# Fitting an antibody to the aromatic face of CspD

The surface covered here is a stretch of β-sheet on the bacterial cold shock-like protein CspD, where aromatic rings lie exposed among polar and charged side chains. The binder is an antibody Fv. All structures here are models, so read every effect on binding as a prediction and never as a measurement.

Target: METGTVKWFNNAKGFGFICPAGGGEDIFAHYSTIQMDGYRTLKAGQKVNFSVHQGPKGNHASLIVPLEEGAKSKKSDPISS

Starting Fv: VH: EVQLVESGGGLVQPGGSLRLSCAASGYTSKYDIYNWVRQAPGKGLEWMGWIFVYNDETIYADSVKGRFTFSLDTSKSTAYLQMNSLRAEDTAVYYCARDNGANNYDYWGQGTLVTVSS VL: DIQMTQSPSSLSASVGDRVTITCKASQNIDNELAWYQQKPGKAPKALIYSASSLASGVPYRFSGSGSGTDFTLTISSLQPEDFATYYCQQQDNALETFGQGTKVEIK

Computed backbone of the complex, before any changes:
């Protein structure tokens, strides 16, 4: 796993990007790969551990583990396609 | 300066098909999200869905799912709306609006009118 | 689906009046709400996002407030150019639904 910081995350759309601590391209983050209870979301500036999977459009996070978590929400997970 | 220009509207018979374009000029990025919003004459705004530039992921409103398809040509900075099996209730002005991930629809096109009539 | 209900459907007011428009969500959307202005024959224009954050270039007479399910757009001193229809939009989930609109007519 690598360490990174969330660049931005859009709750309505359920995705965003992570800046790896080691540098390199931003990593696409989908809400479905976030390991947390309840409402799966991230915040800009949040630190995470993540695994990378290489996809046809670029690197994706295959697993995201928040390191310093914000409060969990009682709302459902965001809708995704 | 960012501008969005919709085109391709016109008169079409029920059951017909039409492709709309939303051409962006100025700054674009892989974070761009193109939303399609329509407005029937004298009616309110109806959100139709979006397409994400990064991975072509789409979401459709139930009212258009199965009949309408969003696509992109990133080499032309253009989003497309393919409309099939058109009905009279699809008569509207069609807008594209761009969000760069912050949920701010800061850029709207002028709209293009689609009229579905015999 | 999150339903957005605006009130009133229309109103008439004089230049200089304080105008208040409300928007109710069918469930908690935190602060994930935007307001738009649409003048006849024009595309919508963003006024407020995140319930209370003023969009770039929007006059300070516009303000937004609220959280959870109840939201308010206020025009502190109505101007002739504020004749328009106003829409709220929830941005809490991917369906991003609009309210039905509020038409503001200037006497």
């Amino acid at each position: 796993m690598e360490t990174g910081t969330v660049k931005w995350f859009n709750n309505a759309k359920g995705f965003g990007f992570i800046c790896p601590a080691g540098g390199g391209e931003d990593i696409f983050a989908h809400y479905s790969t976030i390991q947390m209870d309840g409402y799966r979301t991230l915040k800009a500036g949040q630190k995470v551990n993540f695994s990378v999977h290489q996809g046809p459009k670029g690197n994706h996070a295959s697993l995201i583990v928040p390191l310093e978590e914000g409060a969990k929400s009682k709302k459902s997970d965001p809708i995704s396609s | 300066e960012v501008q969005l220009v919709e085109s391709g509207g016109g008169l079409v018979q029920p059951g017909g098909s039409l492709r709309l374009s939303c051409a962006a000029s100025g700054y674009t990025s892989k974070y761009d999200i193109y939303n399609w919003v329509r407005q029937a004459p004298g009616k309110g705004l109806e959100w139709m869905g979006w397409i994400f530039v990064y991975n072509d992921e789409t979401i459709y409103a139930d009212s258009v799912k199965g009949r309408f398809t969003f696509s992109l040509d990133t080499s032309k900075s253009t989003a497309y709306l393919q409309m099939n099996s058109l009905r009279a209730e699809d008569t509207a002005v069609y807008y594209c609006a761009r969000d760069n991930g912050a949920n701010n629809y800061d850029y709207w096109g002028q709209g293009t009118l689609v009229t579905v009539s015999s | 689906d999150i339903q957005m209900t605006q009130s009133p459907s229309s109103l008439s007011a004089s230049v200089g009046d304080r105008v208040t428009i409300t928007c109710k969500a069918s469930q908690n959307i935190d602060n994930e709400l935007a307001w738009y202005q649409q003048k006849p024959g024009k595309a919508p224009k963003a006024l407020i996002y995140s319930a209370s954050s003023l969009a770039s270039g929007v006059p300070y007479r516009f303000s937004g407030s609220g959280s959870g399910t109840d939201f308010t757009l206020t025009i502190s001193s109505l101007q002739p150019e504020d004749f328009a229809t106003y829409y709220c939009q929830q941005q809490d989930n991917a369906l991003e639904t609009f309210g039905q609109g509020t038409k503001v007519e200037i006497k």

The strands contribute Lys7, Trp8, Asn10, Phe15, Phe17, Phe28, His30 and Asn59, and the loops add Ala12, Lys13, Asp26, Lys57 and Gly58. Target residues carry no prefix, while H: and L: mark the antibody's heavy and light chains. Numbering runs sequentially along each chain. Each step is built on, and compared with, the best design so far, called the incumbent.

## The heavy-chain loops and CDR-L3

Step 1. What does H:N35G/H:Y54F/L:E96Q do to the starting Fv? It removes a side chain, a hydroxyl and a charge from a design whose placement is too uncertain to assign contacts.

Result: predicted binding is reduced. The variant has no reliable placement either, so contacts offer no explanation.

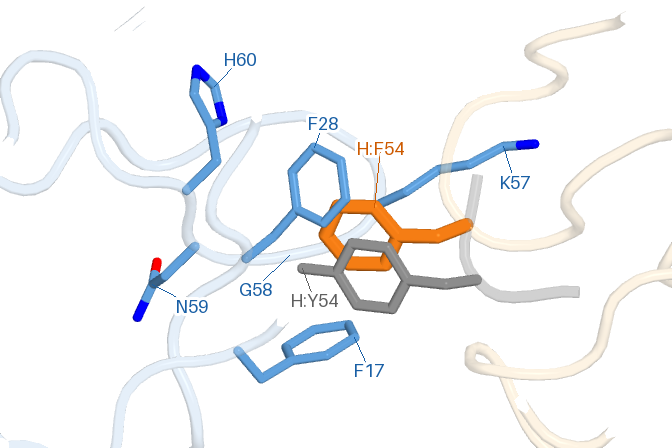
H:Y54F is shown near Phe17, Phe28 and Asn59, with the old side chain gray, the new one orange and target residues blue. The close-ups each come from a single predicted structure, whose polar contacts are dashed; the discussion ignores those that don't recur across predictions.

Step 2. How does the same uncertainly placed Fv respond to H:D99E/L:N93S/L:E96L, which lengthens one acid, shortens a polar side chain and makes another acid hydrophobic?

Result: the combination is predicted to be beneficial and becomes the incumbent. A credible complex emerges, with H:Glu99 forming a salt bridge to Lys13. L:Ser93 grazes Ala12, and L:Leu96 has no consistent contact. Glutamate's extra reach plausibly helps, though the three replacements cannot be separated.

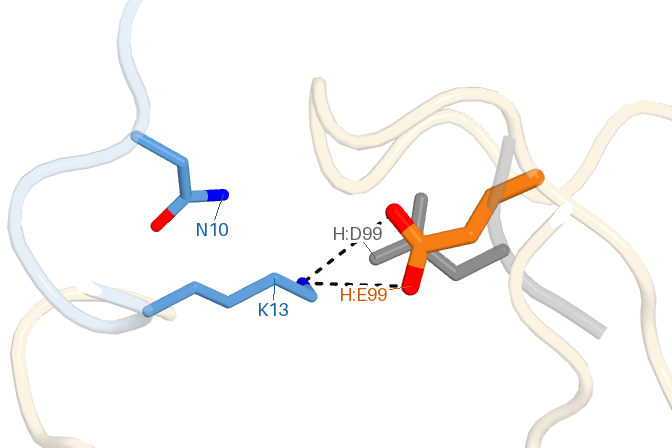
H:D99E is shown with Asn10 and Lys13.

Step 3. What about H:N104S alone, at a CDR-H3 position with no regular target contact?

Result: predicted binding is improved, and the serine is kept. It makes no lasting contact either. An effect on loop shape is conceivable, but the contacts do not account for the gain.

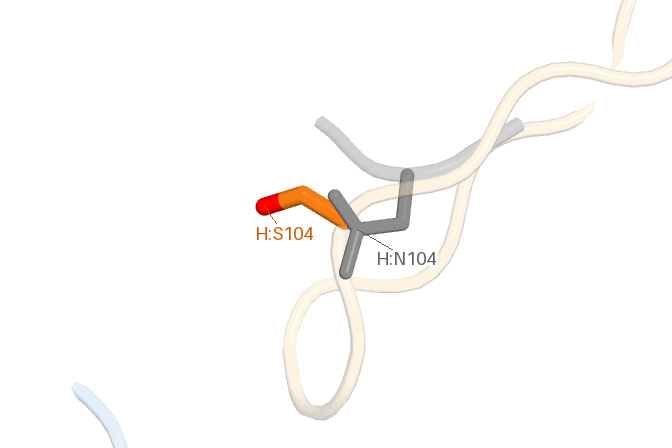
H:N104S is shown, with no target residue near enough to draw.

## Around the target's aromatic rings

Step 4. What follows from H:F52Y/H:Y54E/L:D92V? H:Phe52 rests against Phe15, Phe17 and Phe28. H:Tyr54 also lies against Phe17 and Phe28 and hydrogen-bonds to the Asn59 backbone, while L:Asp92 pairs with Lys75 near the target's C-terminus.

Result: this set is predicted to be strongly deleterious. The model can no longer place the Fv reliably. A carboxylate is probably a poor substitute for a ring among phenylalanines, though the added hydroxyl and the removal of L:Asp92 may also matter.

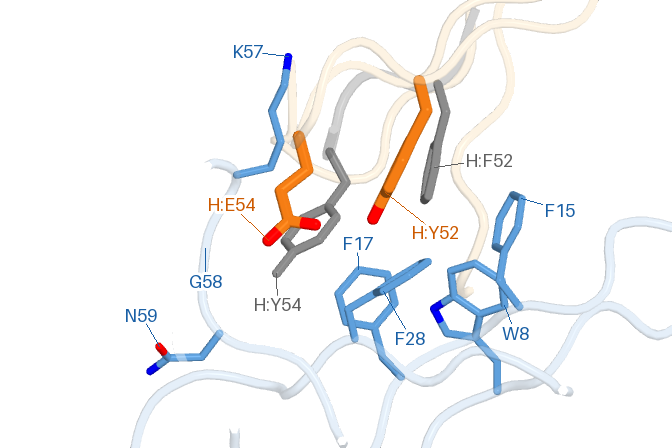
H:F52Y/H:Y54E is shown with Phe15, Phe17 and Phe28, the variant laid onto the earlier design's pose.

Step 5. How does H:Y31V/H:N55W/H:G101V fare? H:Tyr31 hydrogen-bonds to Lys7 and Asp26 and nestles against Lys7, Trp8 and Phe17. The H:Asn55 backbone hydrogen-bonds to Lys57, and H:Gly101 just reaches Trp8.

Result: predicted binding is sharply reduced, and no dependable pose remains. Valine has neither tyrosine's broad ring nor its hydroxyl, which is one likely cost. Added bulk at the other positions could be another.

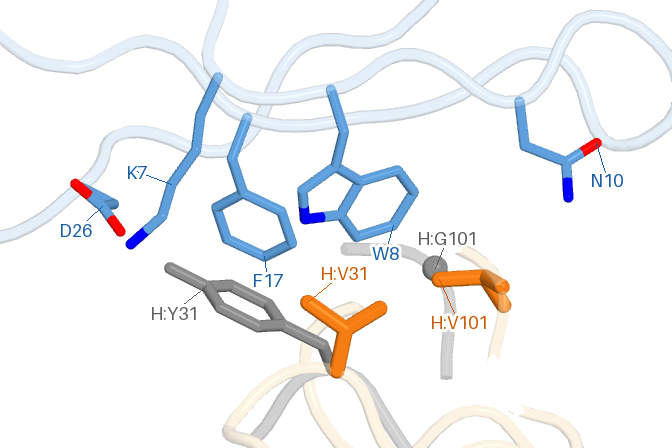
H:Y31V/H:G101V is shown with Lys7, Trp8, Phe17 and Asp26, the variant laid onto the earlier design's pose.

Step 6. And H:Y31I/H:D56A? This puts a larger aliphatic residue in the same tyrosine's place and removes the acid that forms a salt bridge with Lys57.

Result: again the predicted effect is strongly deleterious, with the placement left uncertain. Isoleucine cannot supply side-chain hydrogen bonds and alanine cannot pair with lysine, so either loss could be responsible.

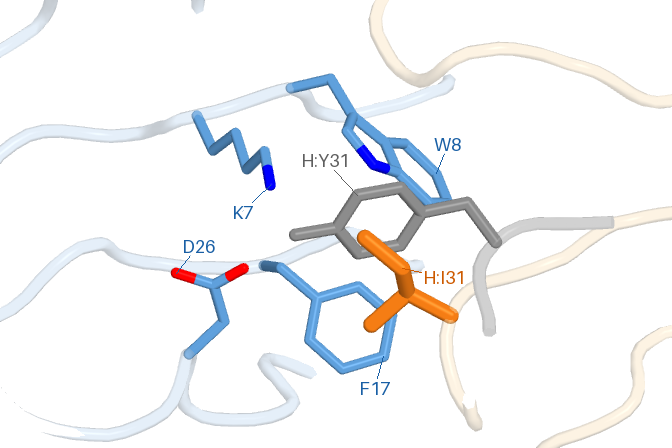
H:Y31I is shown with Lys7, Trp8, Phe17 and Asp26.

Step 7. What happens with H:D56M/H:G101S/L:D30E? H:Asp56 pairs with Lys57, H:Gly101 brushes Trp8, and L:Asp30 lightly touches Lys75.

Result: predicted binding is reduced. H:Ser101 now packs against Trp8 and L:Glu30 against Lys74, but H:Met56 only skims Lys57. H:Tyr31, although unchanged, loses its hydrogen bond and packing with Lys7. The new packing apparently fails to repay the lost polar interactions.

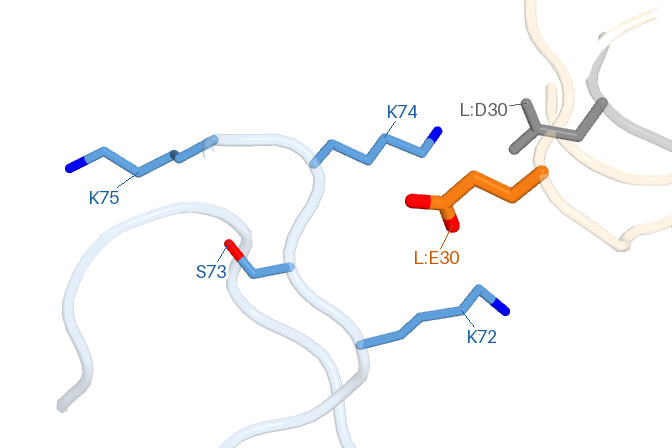
L:D30E is shown with Lys74 and Lys75.

Step 8. Where does H:Y54K/L:S93T lead? The tyrosine engages Phe17, Phe28 and the Asn59 backbone, whereas the serine has only a glancing contact with Ala12.

Result: there is a large reduction in predicted binding, and the complex loses its defined arrangement. Like glutamate earlier, lysine brings charge to a hydrophobic patch. That seems the likelier cause, although the threonine is not tested separately.

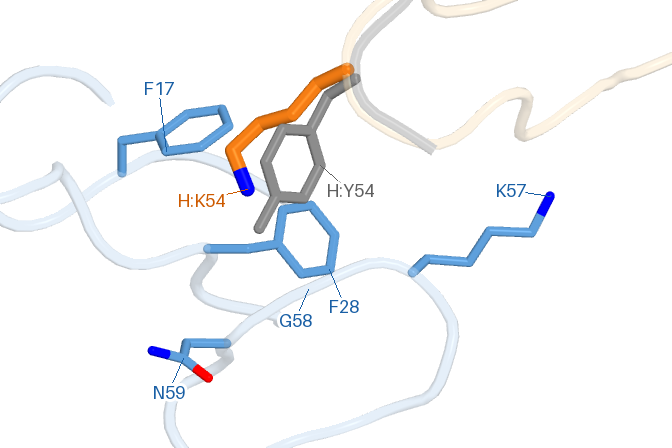
H:Y54K is shown with Phe17, Phe28 and Asn59, the variant laid onto the earlier design's pose.

Step 9. What if the CDR-H2 rings that cover Phe15, Phe17 and Phe28 become nonaromatic hydrophobes, in H:F52L/H:Y54M?

Result: the pair is predicted to be deleterious, and the Fv shifts. H:Leu52 retains Phe15 and Phe28 but loses Phe17. H:Met54 contacts Phe17, Phe28, Lys57, Gly58 and His60, without the hydrogen bond to Asn59.

Elsewhere, the H:Val53 backbone gains a hydrogen bond to Lys57, H:Glu57 gains one to His30, and H:Asn55 meets Phe28, while H:Tyr31 stops packing against Lys7. Hydrophobic side chains seem able to preserve a complex here, yet fit less well than the rings.

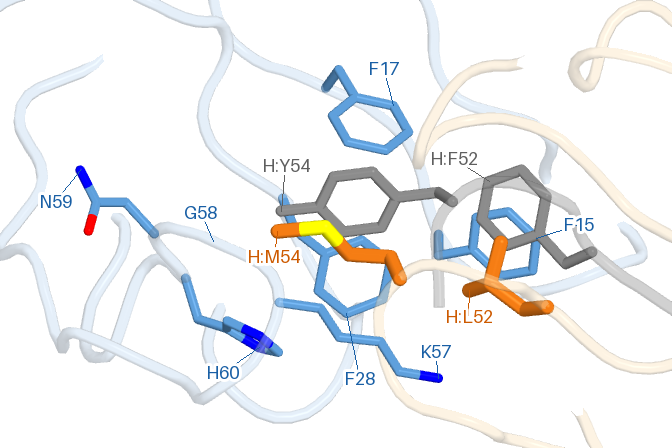
H:F52L/H:Y54M is shown with Phe15, Phe17, Phe28 and the Lys57 to His60 segment.

## The edge of the interface

Step 10. What comes of H:N103T/L:E32K, which includes a charge reversal, when neither original residue consistently touches the target?

Result: predicted binding is improved, and this variant takes over as incumbent. Neither new residue makes a persistent contact. However, H:Lys30 gains a salt bridge to Asp26, while H:Phe52 loses its packing with Phe17. The benefit may be indirect, through a small change in how the loops sit.

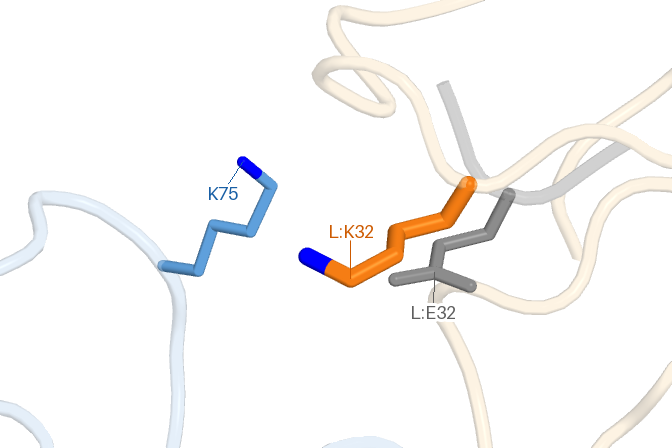
L:E32K is shown with Lys75.

Step 11. Now what about H:T28I/L:D30N/L:L95R? H:Thr28 has no stable contact. In this incumbent, L:Asp30 forms a salt bridge with Lys75 and L:Leu95 rests on Ile79, both in the target's C-terminal tail.

Result: the replacements are predicted to be beneficial together, and all are carried forward. None of the new residues holds on to the target, and L:Asp92 also stops packing against Lys75. Meanwhile H:Phe52 regains Phe17. The tail contacts thus look dispensable, and better seating on the sheet may explain the gain.

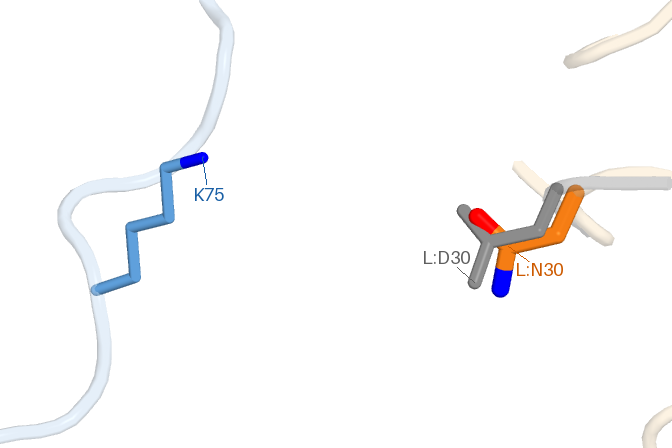
L:D30N is shown with Lys75.

## The Trp8 and Phe15 side of the sheet

Step 12. What is the effect of H:Y31F/H:A102L/L:D92V? H:Tyr31 still bonds to Lys7 and Asp26 and packs against Lys7, Trp8 and Phe17. H:Ala102 sits against Trp8, and L:Asp92 grazes Ala12.

Result: predicted binding is greatly reduced. H:Leu102 and L:Val92 keep their predecessors' contacts, but H:Phe31 retains only Phe17. The salt bridge from H:Lys30 to Asp26 disappears, as does a hydrogen bond from the H:Gly101 backbone to Asn10. Together with the valine and isoleucine variants, this suggests the site needs both ring and hydroxyl, although H:Tyr31 is never replaced alone.

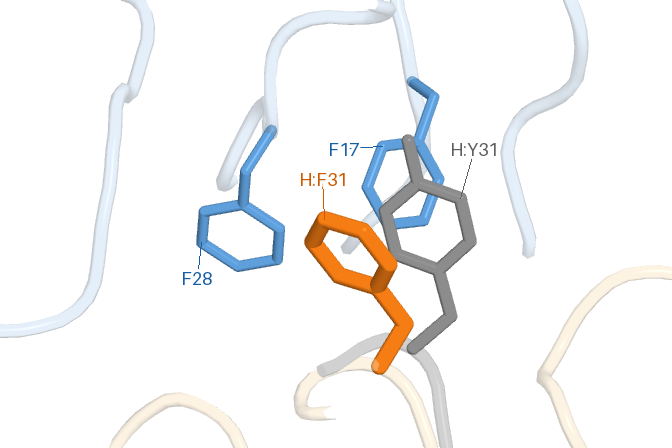
H:Y31F is shown with Phe17 and Phe28, the old binder laid onto the new pose.

Step 13. How do the smaller side chains of H:F52S/L:S93A/L:A94G perform? H:Phe52 spans Phe15, Phe17 and Phe28. L:Ser93 brushes Ala12, and L:Ala94 makes a backbone-to-backbone hydrogen bond with it.

Result: the set is predicted to be highly deleterious. The Fv moves, none of the new residues keeps a regular contact, and H:Trp50 comes off Phe15. Serine probably leaves the aromatic patch uncovered, and glycine may loosen the CDR-L3 backbone.

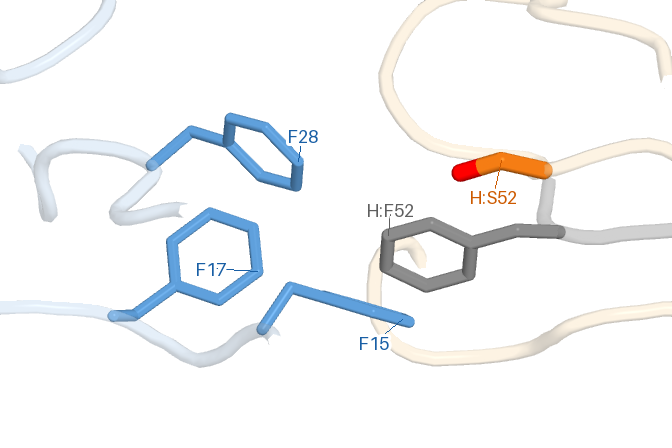
H:F52S is shown with Phe15, Phe17 and Phe28.

Step 14. What does the single replacement H:I33R do, where isoleucine lies against Lys13 and Phe15?

Result: predicted binding is severely reduced, and the Fv has no trustworthy placement. Here the effect belongs to one replacement. Arginine probably crowds a snug hydrophobic site while bringing positive charge close to Lys13.

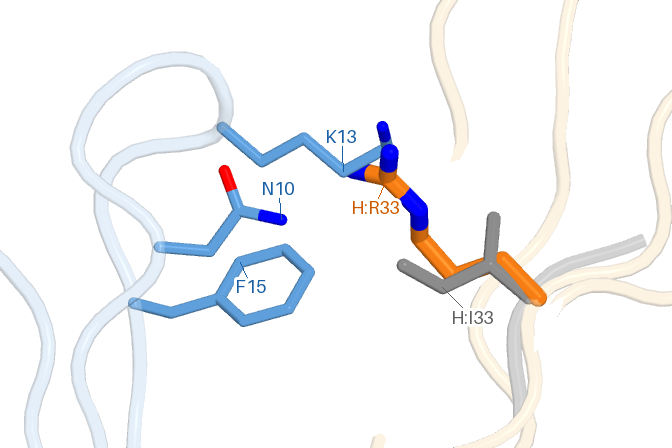
H:I33R is shown with Asn10, Lys13 and Phe15, the variant laid onto the earlier design's pose.

Step 15. How does the interface take H:E57F/H:G101S/H:A102Y? H:Glu57 lightly contacts Phe15 and His30, the H:Gly101 backbone bonds to Asn10, and H:Ala102 rests on Trp8.

Result: the predicted effect is markedly deleterious. H:Ser101 keeps the Asn10 bond and packs against Trp8 and Phe15, H:Tyr102 stays on Trp8, and H:Asn55 gains packing with Lys57. H:Phe57 finds no steady partner, and H:Tyr31 loses its packing with Lys7, as in the earlier variant carrying H:Ser101. Extra bulk near Trp8 may disturb the tyrosine, but the contacts explain the size of the drop poorly.

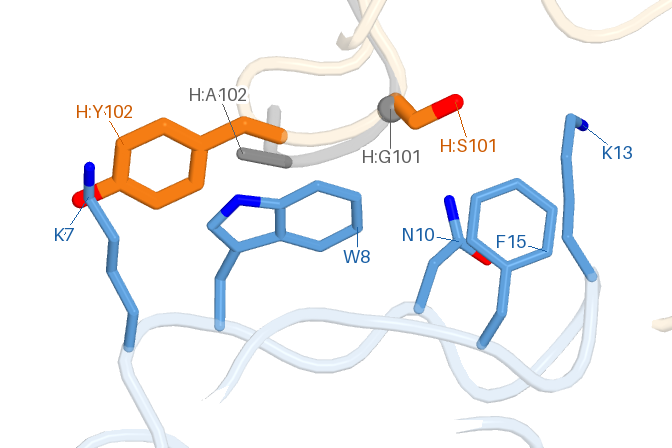
H:G101S/H:A102Y is shown with Lys7, Trp8, Asn10 and Phe15.

## What this surface asks of a binder

The best design overall is the incumbent from step 11, carrying H:T28I/H:D99E/H:N103T/H:N104S/L:D30N/L:E32K/L:N93S/L:L95R/L:E96L. Its predicted binding is greatly improved over the start, and its interface is modeled with confidence.

Final Fv: VH: EVQLVESGGGLVQPGGSLRLSCAASGYISKYDIYNWVRQAPGKGLEWMGWIFVYNDETIYADSVKGRFTFSLDTSKSTAYLQMNSLRAEDTAVYYCARENGATSYDYWGQGTLVTVSS VL: DIQMTQSPSSLSASVGDRVTITCKASQNINNKLAWYQQKPGKAPKALIYSASSLASGVPYRFSGSGSGTDFTLTISSLQPEDFATYYCQQQDSARLTFGQGTKVEIK

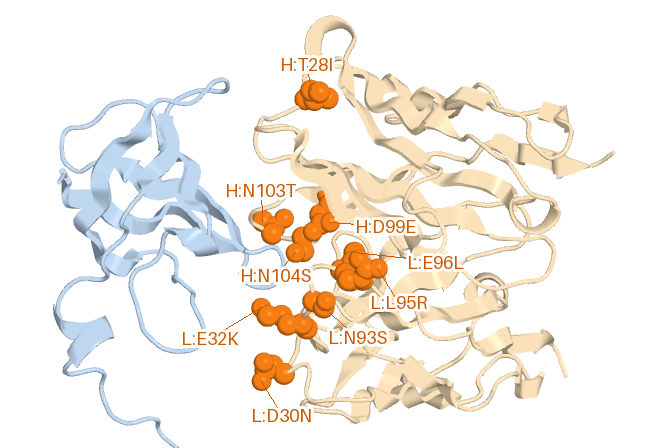
The final complex is shown with the target pale blue, the binder pale orange and side chains that differ from the start as orange spheres.

The predictions favor a hydrophobic, largely aromatic center supplied by the heavy chain. H:Phe52 and H:Tyr54 cover the target's phenylalanines, with the tyrosine also bonding to the Asn59 backbone. H:Ile33 and H:Trp50 lie against Lys13 and Phe15. H:Tyr31 combines a ring for Trp8 and Phe17 with hydrogen bonding to Lys7 and Asp26.

Around that center, the models favor complementary charges: H:Glu99 for Lys13, H:Asp56 for Lys57 and H:Lys30 for Asp26. Small residues appear to suit H:Gly101 and H:Ala102 beside Asn10 and Trp8, and L:Ala94 adds a backbone bond to Ala12. Most retained replacements make little or no direct contact, so positions outside the center are worth exploring, and holding the target's tail appears unnecessary.

The clearest thing to avoid is arginine in place of H:Ile33. From combined replacements, the predictions also argue against charge at H:Tyr54, shrinking H:Phe52, losing the ring or hydroxyl of H:Tyr31, removing the acid at H:Asp56, and adding bulk beside Trp8.